User: The target is a BEACH domain-containing protein.

Target sequence: MQTLTDNRLDFHQKLEFVWDETFLTGKTYFQPPSNIKLEYPCMVYEPSGIENRNADNEPYRRNFRYSVKVISKSPLHPVIDRLLNFKYCTYDRHYVADGLNHDVFTIYN

Starting antibody Fv, numbered sequentially along each chain: VH: QVQLVQSGAEVKKPGASVKVSCKASGYTFTDYTIHWVRQAPGQRLEWMGDIYVIADVTGYNQKFKGRVTITRDTSASTAYMELSSLRSEDTAVYYCARGKKGRLDSWGQGTLVTVSS VL: DIVMTQSPLSLPVTPGEPASISCRSRQSLLLSNGINALAWYLQKPGQSPQLLIYKASNRFSGVPDRFSGSGSGTDFTLKISRVEAEDVGVYYCFQLFQLPYTFGGGTKLEIK

Computed backbone of the complex, before any changes:
């Protein structure tokens, strides 16, 4: 069974893949402290729960839930498209704060 | 020397599934993506999907509506593409290609899949 | 899906003469960092495709310098300064701007 740390590091790498495949340069932050000056565009993610699920052909499995925000000065449709292709991804909402676009997702890993 | 060697030609009936393999050699398999592209007779190339090997992250062409599954086995340096609920329109040559930053710089020899009624 | 349109569909060329192939996308392929997400591939008869040009204008390693790519946004051109017999095949443009990635319809280059 995958540890919390291994799952988070695996998930971080999957988010880094999104930047690589879109030719865009962005930062990926895990639970950044409020005093950190974010560089944009970026993804900010945090754990939002752990759920037990039956997987196909598996009697029992634990899944880690993350909240992911894409924060950008202009819309990043290629990044959004790649995130929506994650197997267990929900696009929750869009909002603007401090002149920045925020696109919020829930993704299980 | 970079090589991608695909499994052999297949003949399938409508409604069946096919799984094509793509064995990589001559480079570090986990450093690259694998893309799957098909070409029906006389038609253009059609991108089906890809997999970022180390992370096991896939992207799919929604035209196939979940009929395509792309997987890999890192210990065997092999990627797979499975296409289910086959129809005659799925008759095509299926290619794998390794990619990095969108460059599909080495291609397998192709696998002919024939779906006969 | 981003529709990619190539012209001409067929291009007969005398050896030694130049060739020019057009690719037009329905929407801009120019990314926010200034990169055009457009590549060119050649499929010789009976062979798998091979990469020629990426990022609209960057020649892939080993590709002869008679091949050049240009253009930005929605209009792209592949040029061959002096066509040789081994250049025969079908040329495809390919966009990587957004999923699904799509190819153009192809341009068949023939020696006449």
């Amino acid at each position: 069974m995958q540890t919390l740390t291994d799952n988070r590091l695996d998930f971080h790498q999957k988010l880094e893949f999104v930047w690589d495949e879109t030719f865009l340069t962005g930062k990926t932050y895990f639970q950044p402290p409020s005093n950190i000056k974010l560089e944009y565009p970026c993804m900010v993610y945090e754990p939002s729960g752990i759920e037990n699920r039956n997987a196909d052909n598996e009697p029992y499995r634990r899944n880690f839930r993350y909240s992911v925000k894409v924060i950008s000065k202009s819309p990043l449709h290629p990044v959004i498209d790649r995130l929506l292709n994650f197997k267990y991804c929900t696009y929750d909402r869009h909002y603007v704060a401090d002149g920045l676009n925020h696109d919020v997702f829930t993704i299980y890993n | 020397q970079v090589q991608l060697v695909q499994s052999g030609a297949e003949v399938k009936k409508p409604g069946a599934s096919v799984k094509v393999s793509c064995k990589a050699s001559g480079y570090t398999f986990t450093d690259y993506t694998i893309h799957w592209v098909r070409q029906a007779p006389g038609q253009r190339l059609e991108w089906m999907g890809d997999i970022y090997v180390i992370a096991d992250v896939t992207g799919y062409n929604q035209k196939f509506k979940g009929r395509v599954t792309i997987t890999r086995d890192t210990s065997a340096s092999t990627a797979y593409m499975e296409l289910s609920s086959l129809r005659s329109e799925d008759t095509a040559v299926y290619y794998c290609a390794r990619g990095k930053k969108g460059r599909l710089d080495s291609w397998g020899q192709g696998t002919l899949v024939t779906v006969s009624s | 899906d981003i529709v990619m349109t190539q012209s001409p569909l067929s291009l007969p060329v005398t050896p030694g003469e130049p060739a020019s192939i057009s690719c037009r996308s329905r929407q801009s392929l120019l990314l926010s960092n200034g990169i055009n997400a457009l590549a060119w591939y050649l499929q010789k008869p009976g062979q798998s495709p091979q990469l020629l040009i990426y990022k609209a204008s960057n020649r892939f390693s080993g590709v002869p310098d008679r091949f050049s790519g240009s253009g930005s946004g929605t209009d792209f051109t592949l040029k061959i300064s002096r066509v040789e017999a081994e250049d025969v095949g079908v040329y495809y443009c390919f966009q990587l701007f957004q999923l699904p990635y799509t190819f153009g319809g192809g341009t068949k280059l023939e020696i006449k």

Reply: All structures and effects on binding described here come from computational prediction, not from laboratory measurement.

User: What happens with heavy-chain I54D/light-chain N33D?

Reply: Heavy-chain Ile54, in CDR-H2, grazes target Gln13, while light-chain Asn33, in CDR-L1, hydrogen-bonds to the backbone of target Phe23. The mutant underperforms the starting design in silico. Its position on the target is too uncertain to read contacts from. Aspartate lacks asparagine's hydrogen-bond-donating amide, which may matter, but either replacement could be responsible.

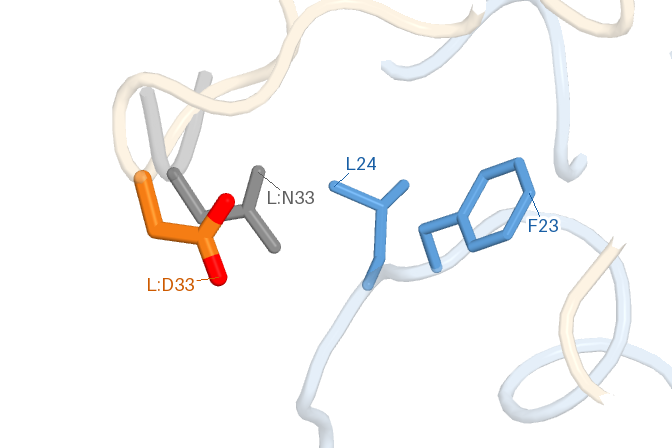
Light-chain N33D is overlaid on the starting pose near target Phe23 and Leu24, with the old side chain gray, the new one orange and target residues blue. Only one of the repeated predictions is pictured each time, with dashes for its possible hydrogen bonds; some don't hold up in repeat predictions, and the text doesn't count them.

User: What about heavy-chain V57K, in CDR-H2?

Reply: Val57 rests against target Lys14, Phe17 and Phe86. By the score, the mutant is far inferior to the starting design. No reliable binding arrangement emerges, but a long, positive side chain is plausibly a poor match for two aromatic rings and another lysine.

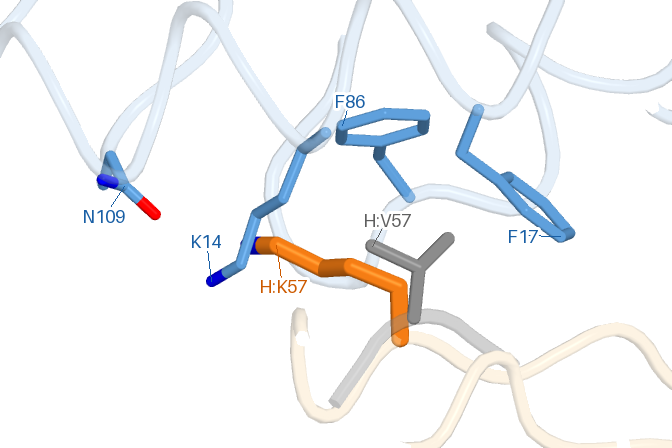
Heavy-chain V57K is overlaid on the starting pose beside target Lys14, Phe17, Phe86 and Asn109.

User: Heavy-chain D50E keeps the charge and adds a carbon. How does it fare?

Reply: Asp50, in CDR-H2, forms a salt bridge with target Arg82 while lying close to the similarly charged target Glu21. This mutant underperforms the starting design in silico, and its placement is uncertain. The extra reach may upset the salt bridge or bring the two acids closer together.

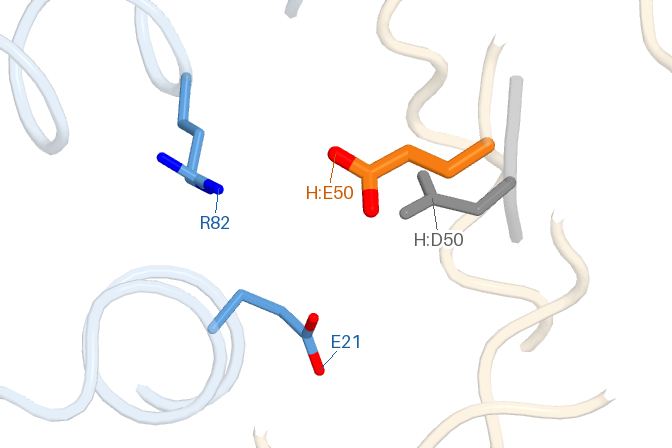
Heavy-chain D50E is shown with target Glu21 and Arg82.

User: And light-chain S32Y/A37P, both in CDR-L1?

Reply: Ser32 only brushes target Leu24, and Ala37 sits against target Phe23. The mutant outperforms the starting design in silico and becomes the best design so far. Tyr32 spreads across target Leu24, Pro41 and Leu76, and Pro37 keeps the Phe23 contact, although heavy-chain Lys101 loses its salt bridge with target Asp20. The aromatic ring probably covers nonpolar surface beyond serine's reach, and proline may steady the antibody loop, but their contributions cannot be separated here.

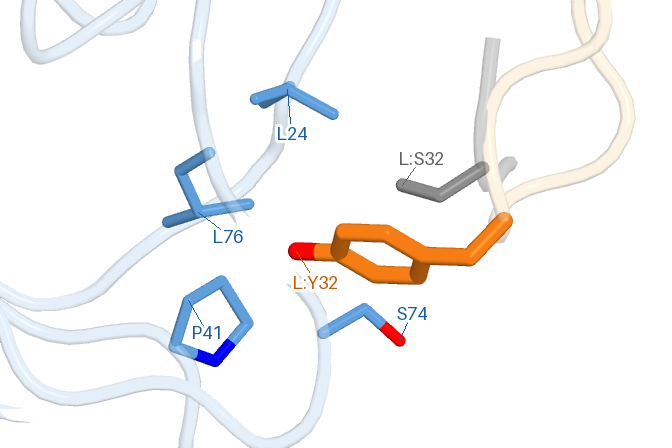
Light-chain S32Y is shown with target Leu24, Pro41, Ser74 and Leu76.

User: With that pair carried forward, what does heavy-chain G59R do?

Reply: Gly59, in CDR-H2, makes faint contact with target Arg82 and Asn85. The result is far inferior by the score to the best design so far. The complex has no dependable pose, though a bulky positive group next to Arg82 would be expected to bring crowding and repulsion.

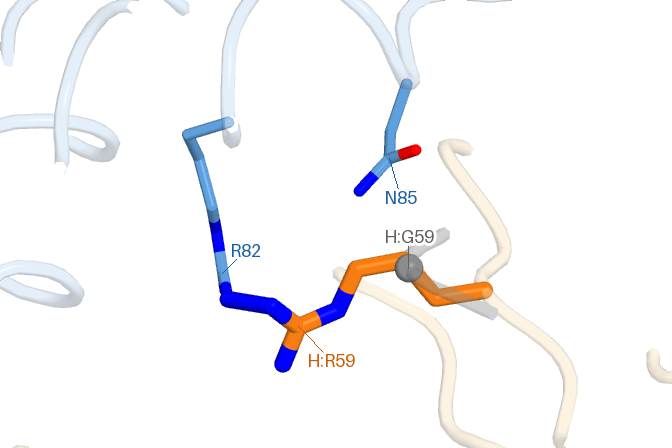
Heavy-chain G59R is shown with target Arg82 and Asn85.

User: How does heavy-chain T33V compare?

Reply: Thr33, in CDR-H1, has no consistent contact with the target. The mutant is superior by the score and takes over as the best design so far. Val33 nestles against target Phe17 and Glu21, and heavy-chain Tyr52 gains contact with target Val18. Exchanging a hydroxyl for a methyl preserves the shape while probably suiting the Phe17 ring and the carbon stem of Glu21 better.

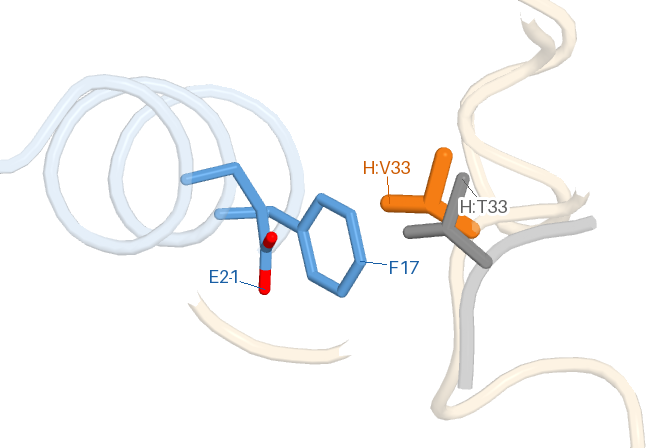
Heavy-chain T33V is shown with target Phe17 and Glu21.

User: Building on that, what about light-chain Y101V?

Reply: Tyr101, in CDR-L3, hydrogen-bonds to target Arg82. In silico, the mutant underperforms the best design so far by a wide margin. Val101 makes no lasting target contact, and heavy-chain Val33 loses target Phe17, although light-chain Leu31 picks up target Pro78. Valine has neither tyrosine's reach nor its hydroxyl, so the lost bond to Arg82 is a likely cause.

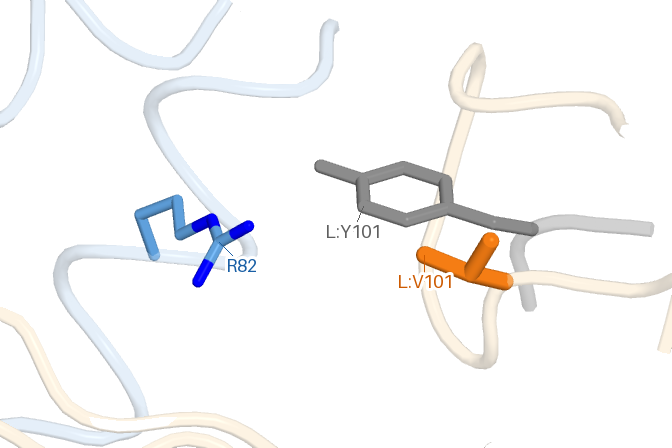
Light-chain Y101V is shown with target Arg82.

User: What comes of heavy-chain V57L/G102L?

Reply: In the best design so far, Val57 lies against target Asn85 and Phe86, while Gly102, in CDR-H3, skims target Glu21 and Phe23. The double mutant is far inferior by the score. Leu57 retains only Phe86, and Leu102 meets Phe23. Meanwhile, heavy-chain Tyr52 loses target Val18 and light-chain Leu96 loses Phe23. Added bulk may displace existing contacts, though neither replacement can be blamed individually.

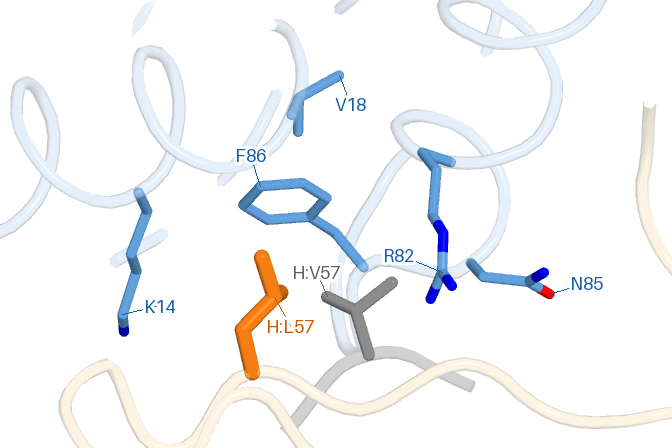
Heavy-chain V57L is shown with target Lys14, Val18, Arg82, Asn85 and Phe86.

User: What if the replacement is heavy-chain G59T?

Reply: Gly59 again starts out just within reach of target Arg82 and Asn85. This mutant underperforms the best design so far in silico. Thr59 hydrogen-bonds to Arg82 and leans on Asn85, but light-chain Leu99 loses Arg82 and heavy-chain Tyr52 loses target Val18. Together with the arginine result, this suggests that there is little room for a side chain here, even one that adds a hydrogen bond.

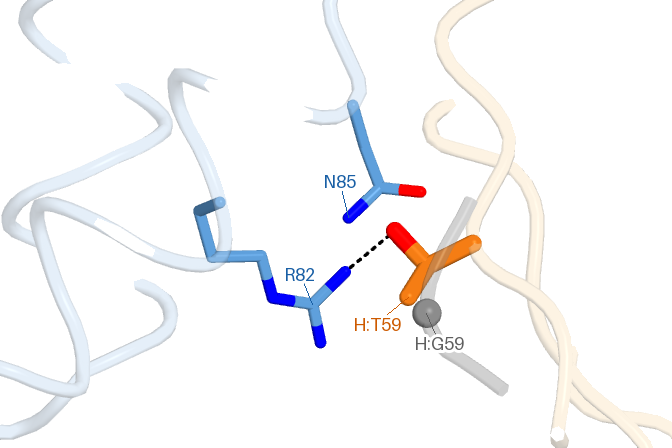
Heavy-chain G59T is shown with target Arg82 and Asn85.

User: How about heavy-chain K101G/light-chain P37A?

Reply: Heavy-chain Lys101, in CDR-H3, lies against target Asp20 and hydrogen-bonds through its backbone to target Glu21. Light-chain Pro37 contacts target Phe23. The mutant greatly underperforms the best design so far in silico. Gly101 keeps the backbone bond and Ala37 still meets Phe23, but the Asp20 contact disappears. Removing a positive charge near two target acids could be costly, as could loosening both antibody loops; the effects are entangled.

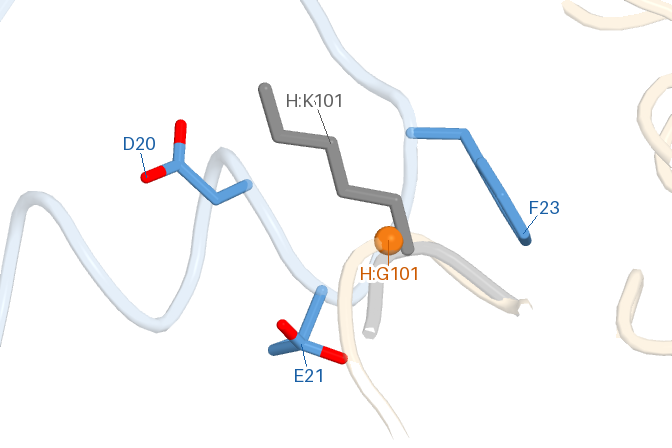
Heavy-chain K101G is shown with target Asp20, Glu21 and Phe23.

User: Does light-chain L99I make a difference?

Reply: Leu99, in CDR-L3, rests on target Arg82. By the score, the mutant is inferior to the best design so far. Ile99 still touches Arg82, yet heavy-chain Val33 loses target Phe17. Branching nearer the backbone might shift the fit, but the local contacts offer no clear explanation.

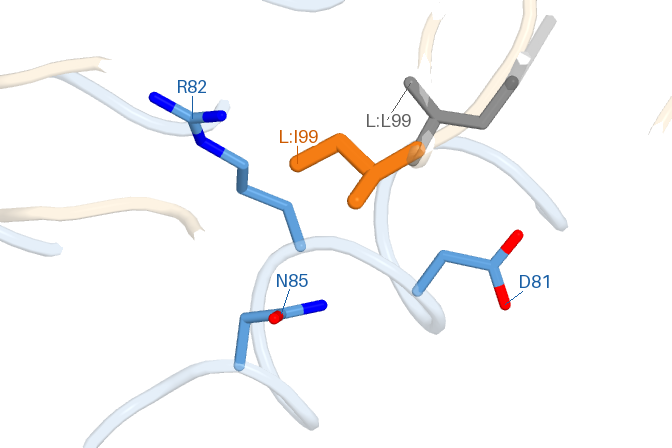
Light-chain L99I is shown with target Asp81, Arg82 and Asn85.

User: And heavy-chain V33M?

Reply: Val33 sits against target Phe17 and Glu21. Methionine here underperforms the best design so far in silico. It keeps both contacts, but heavy-chain Tyr52 parts from target Val18. The longer, more flexible side chain may disturb its neighbors, suggesting that shape matters as well as nonpolar character.

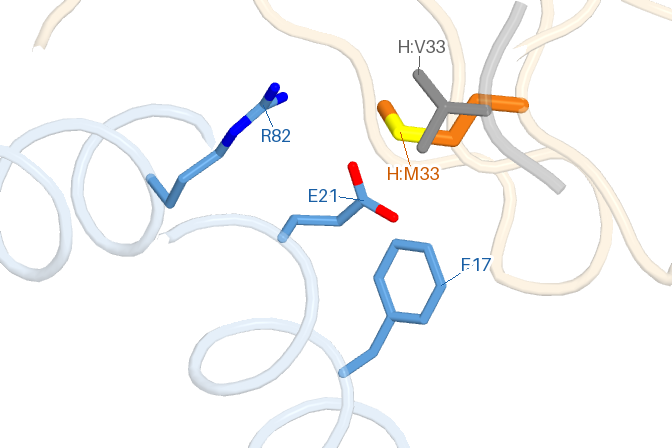
Heavy-chain V33M is shown with target Phe17, Glu21 and Arg82.

User: What does light-chain P37S do?

Reply: Pro37 lies against target Phe23. The mutant proves far inferior by the score to the best design so far. Ser37 still touches Phe23 and heavy-chain Lys101 now reaches it too, but light-chain Leu96 loses it. A small polar residue probably supports the cluster around this ring less well than rigid, nonpolar proline.

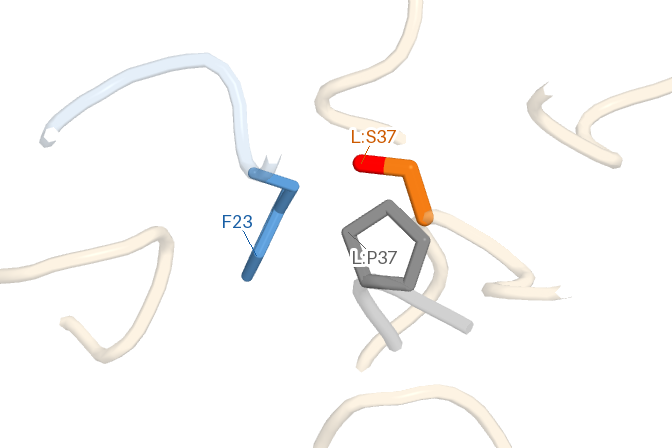
Light-chain P37S is shown with target Phe23.

User: Heavy-chain D50N removes a charge at similar size. What follows?

Reply: Asp50 holds its salt bridge with target Arg82. In silico, the mutant falls well short, heavily underperforming the best design so far. Asn50 hydrogen-bonds to target Glu21 instead. Heavy-chain Tyr52 gains hydrogen bonds to Glu21 and the backbone of target Phe17, and heavy-chain Ala55 meets Phe17. However, heavy-chain Val33 loses both its contacts and Tyr52 loses target Val18. The new bonds apparently cannot make up for the salt bridge and lost packing. Given the glutamate result, both charge and length seem to matter.

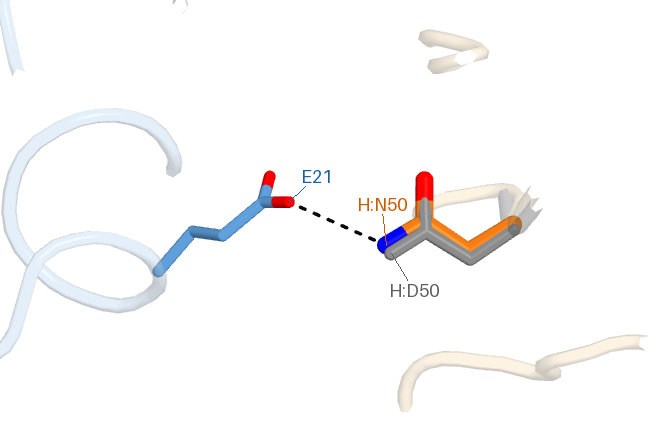
Heavy-chain D50N is shown near target Glu21, with the earlier binder overlaid on the new pose.

User: How does heavy-chain V57A fare?

Reply: Val57 contacts target Asn85 and Phe86. The mutant outperforms the best design so far in silico and replaces it. Ala57 keeps only Phe86, while heavy-chain Ile54 gains contact with target Lys14. A smaller side chain may let CDR-H2 settle more comfortably against the target, which also fits the results with lysine and the leucine-containing pair.

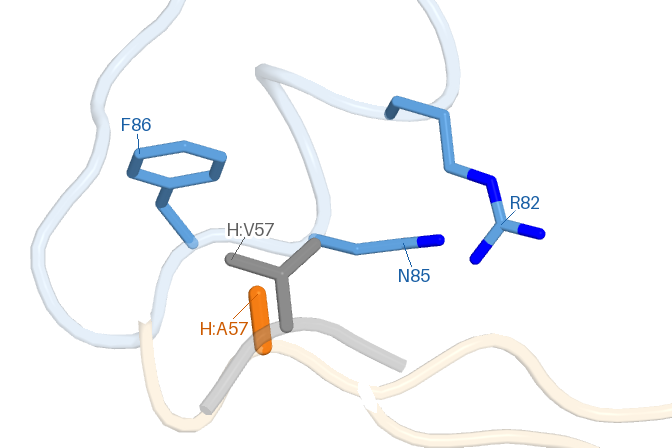
Heavy-chain V57A is shown with target Arg82, Asn85 and Phe86.

User: On that background, what about light-chain F97M?

Reply: Phe97, in CDR-L3, has only glancing contact with target Pro78. The mutant is about level by the score with the best design so far, and is not carried forward. Met97 is just as marginal a contact, so this position probably contributes little to the interface.

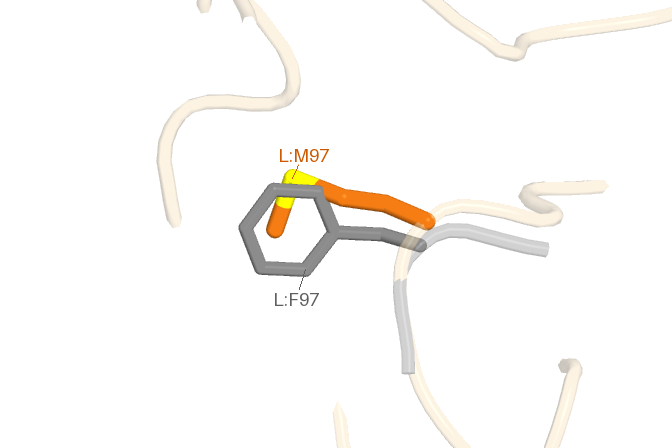
Light-chain F97M is shown, with no target residue close enough to be drawn.

User: And heavy-chain V33P?

Reply: Val33 is in contact with target Phe17 and Glu21. Against the best design so far, the mutant is far inferior by the score. Pro33 keeps Glu21 but loses Phe17, and heavy-chain Tyr52 loses target Val18. Proline's ring probably cannot fill valine's place and may strain the backbone.

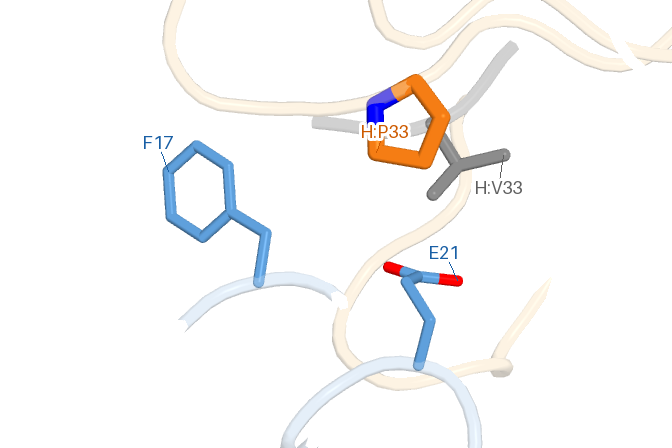
Heavy-chain V33P is shown with target Phe17 and Glu21.

User: Which design is best overall?

Reply: It carries heavy-chain T33V/V57A and light-chain S32Y/A37P. It far outperforms the starting design in silico, with a confidently predicted interface.

Final sequence: VH: QVQLVQSGAEVKKPGASVKVSCKASGYTFTDYVIHWVRQAPGQRLEWMGDIYVIADATGYNQKFKGRVTITRDTSASTAYMELSSLRSEDTAVYYCARGKKGRLDSWGQGTLVTVSS VL: DIVMTQSPLSLPVTPGEPASISCRSRQSLLLYNGINPLAWYLQKPGQSPQLLIYKASNRFSGVPDRFSGSGSGTDFTLKISRVEAEDVGVYYCFQLFQLPYTFGGGTKLEIK

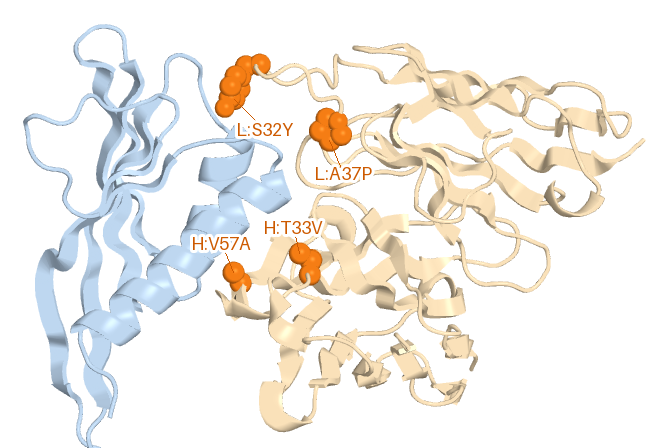
The whole final complex is shown with the target pale blue, the binder pale orange and the side chains that differ from the start as orange spheres.

User: What does this target want from a binder?

Reply: Around target Arg82, the predictions favor a short acid at heavy-chain 50, hydrogen-bonding tyrosines at heavy-chain 52 and light-chain 101, and leucine at light-chain 99.

Along the target's helical surface at Lys14, Phe17, Val18 and Glu21, they favor close packing, with compact valine at heavy-chain 33 and support from heavy-chain Tyr52, Ile54 and Ala55. Near target Asn85 and Phe86, small residues do best: alanine at heavy-chain 57 and glycine at 59.

At the target loop bearing Phe23 and Leu24, the favored arrangement is largely nonpolar, with light-chain Leu31, Pro37 and Leu96 around Phe23 and Tyr32 extending toward target Pro41 and Leu76. Light-chain Asn33 bonds to the Phe23 backbone and heavy-chain Lys101 meets target Asp20, although neither is varied alone.

The predictions disfavor long positive side chains at heavy-chain 57 and 59, lengthening or neutralizing heavy-chain Asp50, methionine or proline at heavy-chain 33, serine at light-chain 37 and valine at light-chain 101. They also caution against adding a contact at the expense of the packing around it.